Target, precorrin-2 C20-methyltransferase from Archaea: MKLYCVGCGPGDPELLTVRAVNLIRGAEVIFAPTAREGKPSIALSVVEQYVDKAAKAVSLVFPMVKDRESLKDYWRRNADEIASAVRSGKKVVYLTVGDPALYSTWIYIHRELKKSHPDVEVEIVPGVASMFAIANKAKISLAEGDETVAIVPACYDMERVKRTANACDTVIFLKDGRYFDNVISMLGEAGFPDDASIAIAQDVDSEGEILEMTTLADQRGRKGPTEKYFSIMVAKKKSARQQQQQ

Starting nanobody: QVQLVESGGGLVQAGGSLRLSCAASGRTSSINSMGWFRQAPGKERESVAAISRKINAEHYADSVKGRFTISRDNSKNTVYLQMNSLKPEDTAVYYCAALVVRKGYMPSPTYYWGQGTQVTVSS

Folding the sequences together gives this model.
Amino acid sequence: MKLYCVGCGPGDPELLTVRAVNLIRGAEVIFAPTAREGKPSIALSVVEQYVDKAAKAVSLVFPMVKDRESLKDYWRRNADEIASAVRSGKKVVYLTVGDPALYSTWIYIHRELKKSHPDVEVEIVPGVASMFAIANKAKISLAEGDETVAIVPACYDMERVKRTANACDTVIFLKDGRYFDNVISMLGEAGFPDDASIAIAQDVDSEGEILEMTTLADQRGRKGPTEKYFSIMVAKKKSARQQQQQ
Amino acid sequence: QVQLVESGGGLVQAGGSLRLSCAASGRTSSINSMGWFRQAPGKERESVAAISRKINAEHYADSVKGRFTISRDNSKNTVYLQMNSLKPEDTAVYYCAALVVRKGYMPSPTYYWGQGTQVTVSS
């Protein structure tokens, strides 16, 4: 009995791996996450051209609530439903946007499967994380030589973020248009010089797309991007000039 | 770019049935999913049901499972909501919605909305 967890990449069907496409095409049951009952999964919409017309696609709710006991109930029920489909002998795929290893709902499903359904064998197929897709669209490198990179998913604890930023050469902020001004201020305190490189991406591939290459100094005092559909910022201590030097 | 027109609302007694229709026009080939939301007076708009245009995917709110059935006719760019065993709690304005997901390095969902159709369930 085998379950495939498949990373779907950032949202472009051409950025799926060959293995992901083959598994999706062969799937008899496809599970994908959604934030709210009654809503379709965005991940399913991205991959639908590869889904067999006879396959059943099921959206599983992962609510955005703070009650930990309620969350655990959803995780357990979702894992039970997946395991039931696997035990029926069907070819089952679980989808996650980006890569399953990074801030995905797969983490919770996998934990519950190990606990309650250890007989279900899993295979995890990687996908292109959105931060790598955005870096390449912006035509920037994230690190070279012995440079270190931090990935920061949330900025509600700004002192912790500052310590992290101080210790690293590149910081990737995955979300937080609400904290933009605080992050810009903090970066100066964390050893980022005025000419440090800042890349900002918001609403990529939309009418309101922002993809801007700039400096830390130019961003001071500016109103940051609004929190909409997934914002990303890459801050590098090296300036664009320093990156050009041979 | 997508226009949606609902029909089939009205007044019905508790325990009765209604069938809502929603016809899409414009750039209908870009539609990934269609579905229904509802909003009762003084309450937030909530999702009711959705169906994929291309794949075998249906989703229902817990409050309507077993009573409501969503279906589609792609040749007419139309979705239907069959509402059975109606309760006074089902009274609301029902909105058709279409989801278009722009593909790319970050998926960009856009919802298009109909004008709404009133459903009233009397005791």
């Amino acid at each position: 009995m085998k379950l495939y967890c498949v990373g779907c990449g950032p949202g472009d069907p051409e950025l799926l791996t060959v293995r992901a496409v083959n598994l999706i095409r062969g799937a008899e049951v496809i599970f994908a996450p959604t934030a709210r009952e009654g809503k379709p999964s965005i991940a399913l919409s991205v991959v639908e051209q590869y889904v067999d017309k006879a396959a059943k696609a099921v959206s599983l709710v992962f609510p955005m609530v703070k009650d930990r006991e309620s969350l655990k109930d959803y995780w357990r029920r979702n894992a039970d439903e997946i395991a039931s489909a696997v035990r029926s002998g069907k070819k089952v795929v679980y989808l996650t946007v980006g890569d399953p290893a990074l801030y995905s709902t797969w983490i919770y499903i996998h934990r519950e499967l190990k606990k309650s359904h250890p007989d279900v064998e899993v295979e995890i197929v990687p996908g292109v994380a959105s931060m790598f897709a955005i870096a390449n669209k912006a035509k920037i490198s994230l690190a070279e030589g012995d440079e270190t990179v931090a990935i920061v998913p949330a900025c509600y604890d700004m002192e912790r973020v500052k310590r992290t930023a101080n210790a690293c050469d590149t910081v990737i902020f995955l979300k937080d248009g609400r904290y933009f001004d605080n992050v810009i201020s903090m970066l100066g305190e964390a050893g980022f010089p005025d000419d440090a490189s800042i890349a900002i991406a918001q609403d990529v591939d939309s009418e309101g797309e922002i993809l801007e290459m700039t400096t830390l100094a130019d961003q001071r005092g500016r109103k940051g991007p609004t929190e909409k559909y997934f914002s990303i910022m890459v801050a590098k201590k090296k300036s664009a000039r320093q990156q050009q030097q041979q | 770019q997508v226009q949606l027109v609902e029909s089939g609302g009205g007044l019905v007694q508790a325990g009765g049935s209604l069938r809502l229709s929603c016809a899409a026009s414009g750039r209908t080939s870009s539609i990934n999913s269609m579905g229904w939301f509802r909003q009762a007076p003084g309450k937030e708009r909530e999702s009711v049901a959705a169906i994929s245009r291309k794949i075998n995917a249906e989703h229902y709110a817990d409050s309507v499972k077993g009573r409501f059935t969503i279906s589609r006719d792609n040749s007419k760019n139309t979705v239907y909501l069959q509402m059975n065993s109606l309760k006074p709690e089902d009274t609301a304005v029902y909105y058709c919605a279409a989801l278009v997901v722009r593909k790319g390095y970050m998926p960009s969902p856009t919802y298009y909305w109909g004008q709404g159709t009133q459903v009233t369930v009397s005791s």

The site spans several target loops and helices. The nanobody's CDR1 and CDR2 lie along the stretch from target Pro40 to Ala57, while CDR3 reaches toward target Gly11, Asp12, Ile134 and Lys137. Residues are numbered sequentially along each chain, and every mutation is in the binder. All structures and binding effects here are computed, and only experiments could confirm them.

## Positions 104 and 108

Problem: Would you keep the Gly104Ile/Ser108Tyr mutant or drop it?

Solution: Drop it; predicted binding suffers. In CDR3, Gly104 makes backbone hydrogen bonds with target Gly11 and Asp12, and Ser108 only grazes target Ser206. The mutant cannot be placed reliably on the target. Added bulk may crowd the loop, but we cannot tell which mutation is responsible.

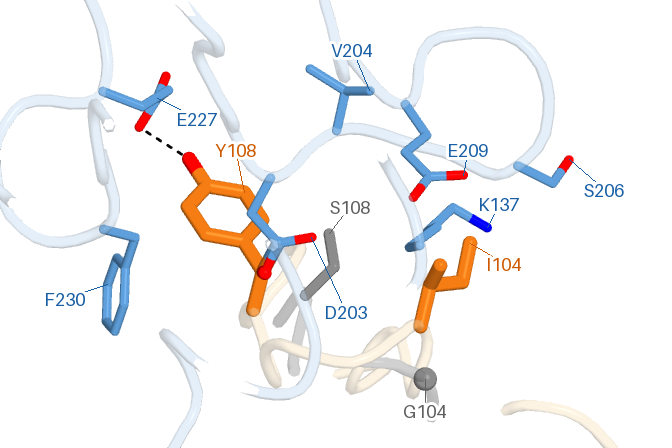
Gly104Ile/Ser108Tyr near target Asp203, Val204 and Ser206, with old side chains gray, new ones orange and target residues blue. The close-ups each come from a single predicted structure, whose polar contacts are dashed; the text follows the consensus of the predictions, so the two can differ.

## Position 52

Problem: Is Ser52Tyr an upgrade?

Solution: Yes, a predicted upgrade, and it becomes the running best. Ser52 in CDR2 hardly reaches target Glu48. Tyrosine rests against target Pro40 and Leu44 and hydrogen-bonds to the backbone of Ser41. A ring with a polar tip seems to suit this surface, enough to outweigh binder Asn56 losing its backbone bond to target Ala57.

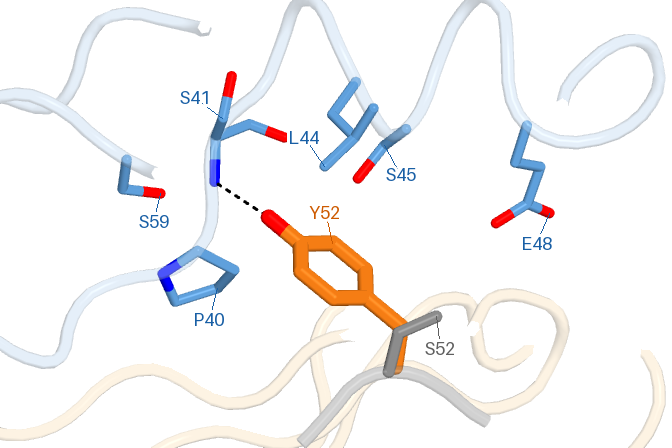
Ser52Tyr beside target Pro40, Ser41 and Leu44.

## Positions 99 and 106

Problem: Does Leu99Phe/Met106Tyr cost us anything in binding?

Solution: No, it gains predicted binding, and both CDR3 mutations carry forward. Phe99 lies on target Pro40, as leucine did. Position 106 trades target Ile134 and Glu209 for Ser130 and Lys175, keeping Ser231 and Ile232. This mutant alone cannot show which mutation helps.

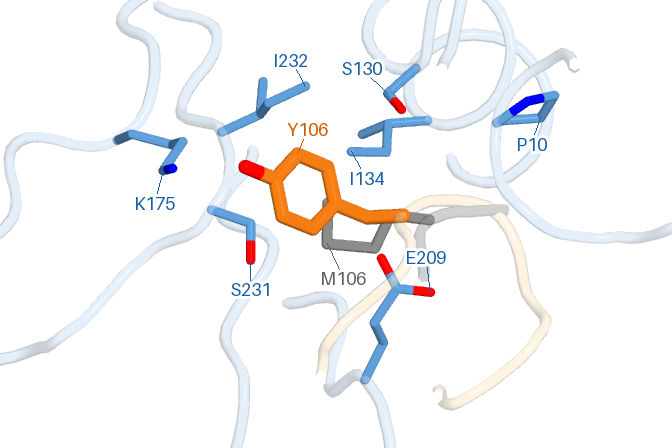
Met106Tyr among target Ser130, Ile134, Lys175 and Ser231.

## Position 106

Problem: With Tyr106Met, would you expect a stronger or weaker binder?

Solution: Stronger, by prediction, so methionine returns to the running best. It leaves tyrosine's partners to settle against target Ile134, Ala201 and Gln202, where a flexible, nonpolar chain probably fits better. Phe99 is now the only change since the Ser52Tyr design, so the previous gain points to phenylalanine.

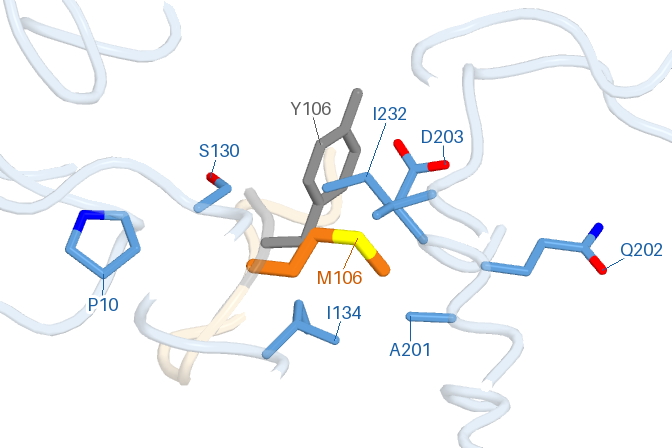
Tyr106Met beside target Ile134, Ala201 and Gln202.

## Positions 56 and 108

Problem: Is Asn56Val/Ser108Pro one to keep or to drop?

Solution: Drop it; predicted binding suffers badly. Both positions, in CDR2 and CDR3 respectively, touch the target only lightly before and after. Yet the whole nanobody shifts, and binder Gly104 loses its backbone bond to target Asp12 while Lys103 leaves target Pro13. Proline or branched valine may distort its loop; the pair leaves the cause open.

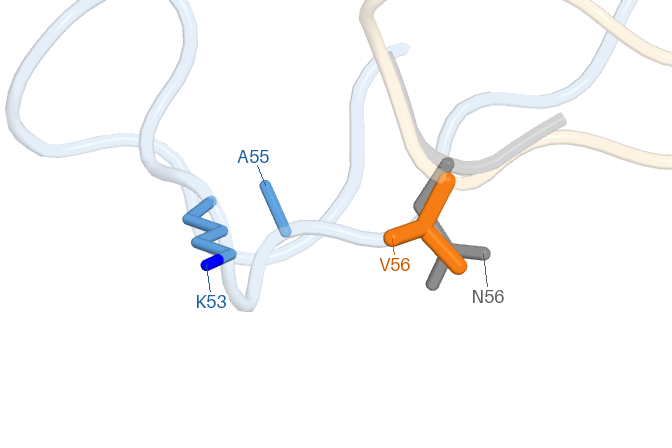
Asn56Val near target Lys53 and Ala55.

## Position 105

Problem: Does Tyr105Arg count as an upgrade?

Solution: No, the prediction is a steep downgrade. Tyr105 in CDR3 nestles against target Leu15, Ala133 and Lys137. Arginine loses Leu15 and, although it adds backbone hydrogen bonds to target Ser130 and Glu209, brings a positive charge close to Lys137. Repulsion in a largely nonpolar pocket is the likely penalty.

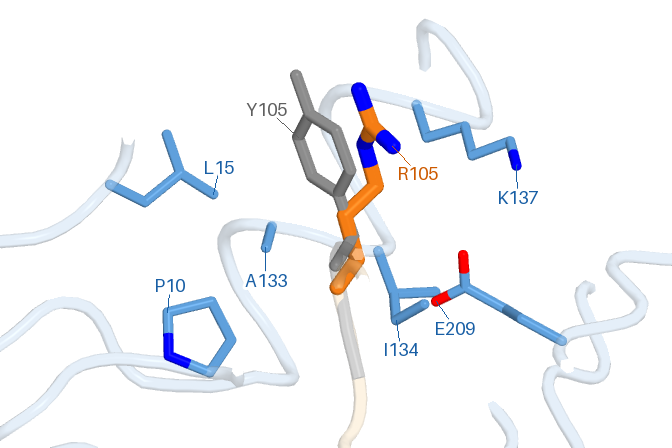
Tyr105Arg among target Leu15, Ala133, Ile134 and Lys137.

## Position 112

Problem: Is there a binding cost to Tyr112Leu?

Solution: Yes, some predicted binding is lost, so tyrosine stays. At the end of CDR3, Tyr112 leans on target Ser206, whereas leucine finds no lasting partner, perhaps for lack of reach. Binder His59 also swaps target Glu37 for Ser59.

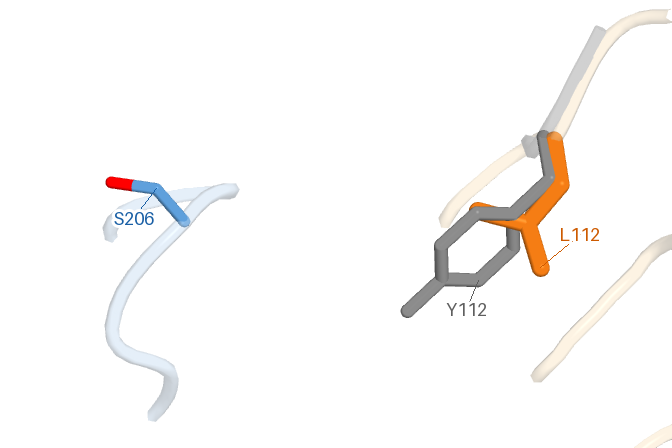
Tyr112Leu near target Ser206.

## Position 111

Problem: Would Tyr111Glu make a stronger or weaker binder?

Solution: Stronger in the prediction, and it joins the running best. Tyr111 in CDR3 merely brushes the target loop from Gly38 to Pro40. Glutamate forms a salt bridge with Lys39 in that loop, plausibly turning an idle position into a useful one. Nearby contacts rearrange too, with framework Phe37 meeting target Gly38.

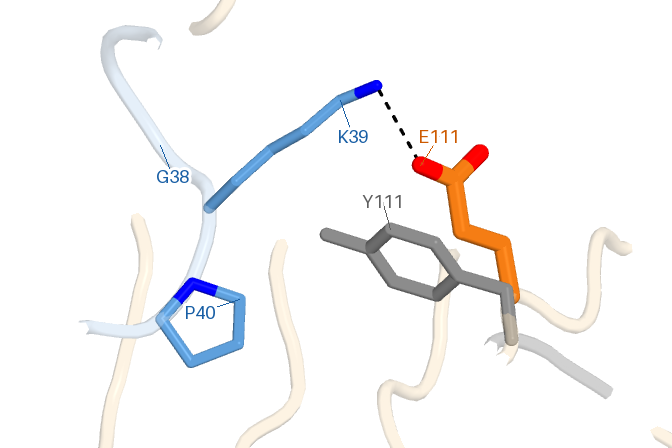
Tyr111Glu beside target Gly38, Lys39 and Pro40.

## Positions 32 and 109

Problem: Would you keep Asn32Thr/Pro109Ile?

Solution: Keep it; predicted binding improves, and both mutations carry forward. In CDR1, Thr32 gives up asparagine's hydrogen bond to target Glu48 and only skims the surface. In CDR3, Ile109 keeps proline's contact with target Ile42 and adds Pro40. The wider nonpolar contact could explain the gain, though neither mutation is tested alone.

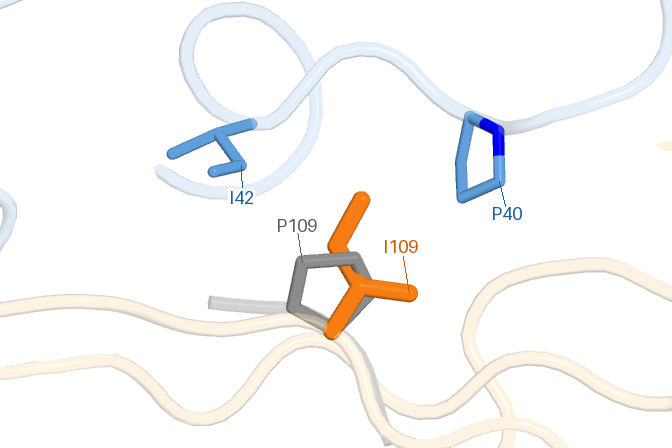
Pro109Ile beside target Pro40 and Ile42.

## Position 105 again

Problem: Is Tyr105Trp an upgrade?

Solution: No, more of a predicted sidegrade, and tyrosine stays. Tryptophan keeps target Ile134 and Lys137 but exchanges Leu15 and Ala133 for the strand residues Ala201, Glu209 and Ile210, along with Leu211. The gains and losses appear to cancel.

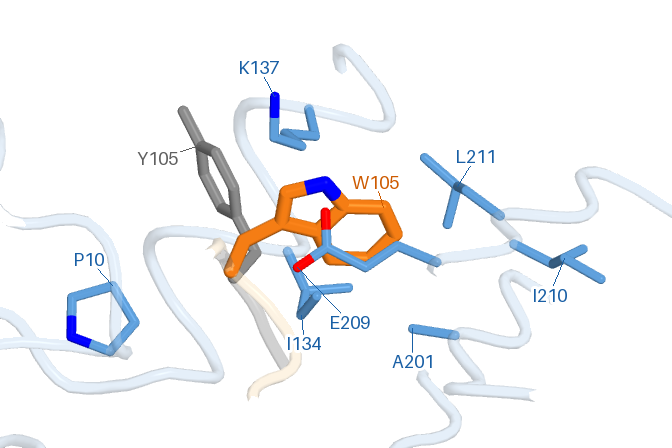
Tyr105Trp among target Ile134, Lys137, Glu209 and Ile210.

## Position 52 again

Problem: Does Tyr52Glu cost us any binding?

Solution: Yes, the prediction is a loss, so we retain tyrosine. Its ring covers target Pro40 and Leu44, and it now hydrogen-bonds to both Ser41 and Ser59. Glutamate forfeits all of this and sits near target Glu48, where like charges probably repel.

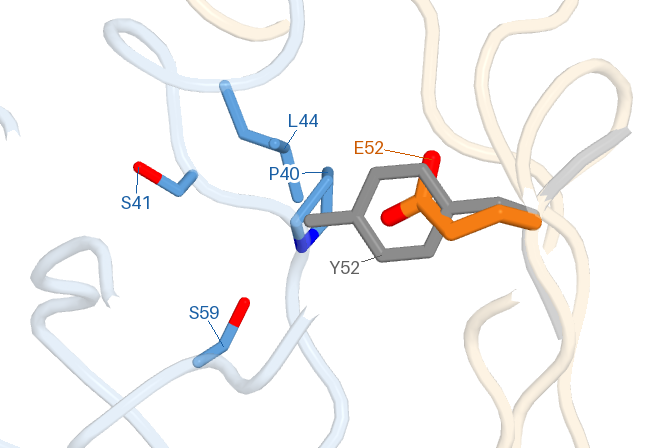
Tyr52Glu near target Pro40, Ser41, Leu44 and Ser59.

## Positions 56 and 108 again

Problem: Would you call Asn56Asp/Ser108Gln stronger or weaker?

Solution: Neither; predicted binding is comparable, and the running best stands. By now binder Asn56 hydrogen-bonds to the backbone of target Ala55 and Ala57, and binder Ser108 to target Asp203. The replacements lose these bonds and make only glancing contact. The contacts do not explain why so little changes.

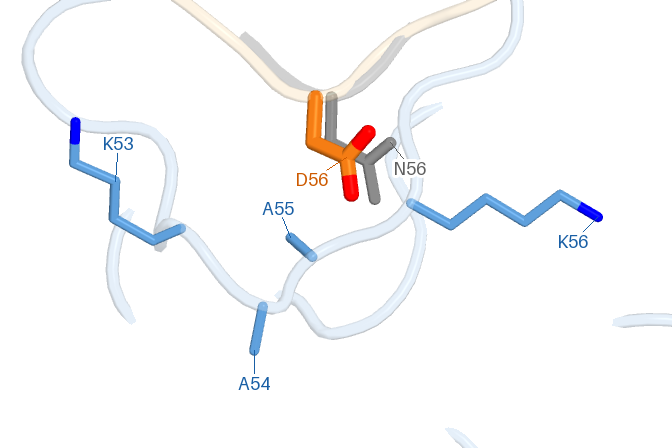
Asn56Asp near target Lys53, Ala55 and Lys56.

## Positions 104 and 105

Problem: Should we keep or drop Gly104Pro/Tyr105Arg?

Solution: Drop it; predicted binding falls. Proline, which has no backbone NH, touches target Asp205 and loses glycine's bonds to Gly11 and Asp12. Arg105 gains a salt bridge with target Asp205 but again sits near Lys137. Arginine fared poorly alone, so we cannot assign proline's share.

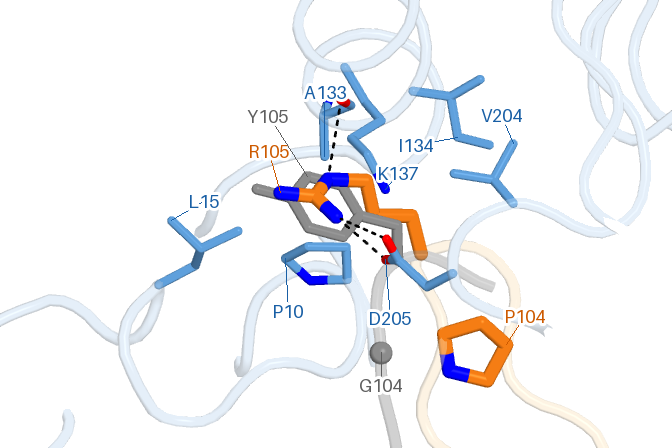
Gly104Pro/Tyr105Arg near target Lys137, Val204 and Asp205.

## An aliphatic side chain at 105

Problem: Is Tyr105Ile an upgrade?

Solution: No, it is predicted to be a sidegrade, and tyrosine remains. Isoleucine keeps target Ala133, Ile134 and Lys137 and the backbone bond to Glu209, trading Leu15 for Pro10. This pocket apparently accepts hydrophobic bulk with or without a ring.

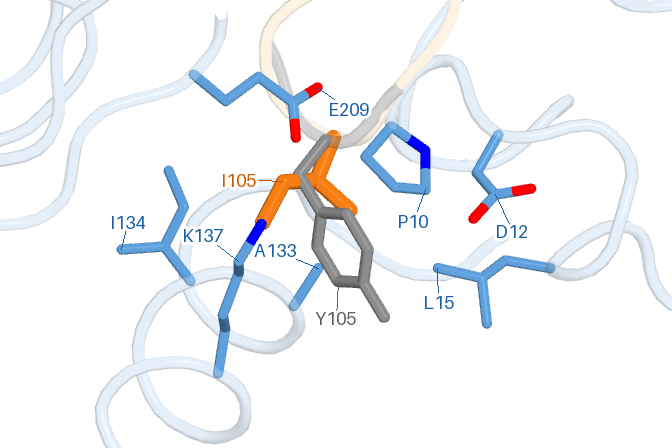
Tyr105Ile among target Pro10, Ala133, Ile134 and Lys137.

## The resulting design

The overall best carries Asn32Thr/Ser52Tyr/Leu99Phe/Pro109Ile/Tyr111Glu. It is predicted to bind far better than the starting nanobody, with a confidently modelled interface.

Final sequence: QVQLVESGGGLVQAGGSLRLSCAASGRTSSITSMGWFRQAPGKERESVAAIYRKINAEHYADSVKGRFTISRDNSKNTVYLQMNSLKPEDTAVYYCAAFVVRKGYMPSITEYWGQGTQVTVSS

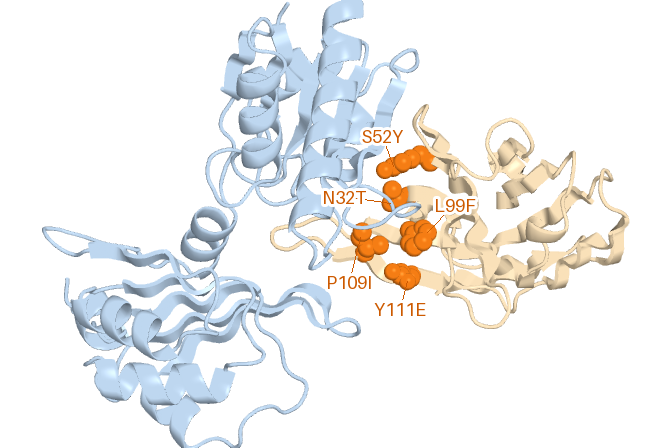
The whole final complex, with the target pale blue, the binder pale orange and side chains that differ from the start as orange spheres.

## What this target wants

The predictions favor nonpolar cover over target Pro40, Ile42 and Leu44, supplied by binder Tyr52, Phe99 and Ile109, with Tyr52 adding hydrogen bonds. Around target Ile134, they favor flexible methionine at binder position 106 and uncharged, hydrophobic bulk at 105, where tyrosine, tryptophan and isoleucine perform alike. Glutamate at binder position 111 complements target Lys39, and tyrosine is preferred to leucine at 112.

They argue against positive charge near target Lys137 and negative charge at binder position 52, near target Glu48. Binder Gly104 is best preserved for its backbone bonds to target Gly11 and Asp12, although it was only ever changed alongside another residue. Binder positions 56 and 108 tolerate the polar pair tried, but valine and proline together are a combination to avoid.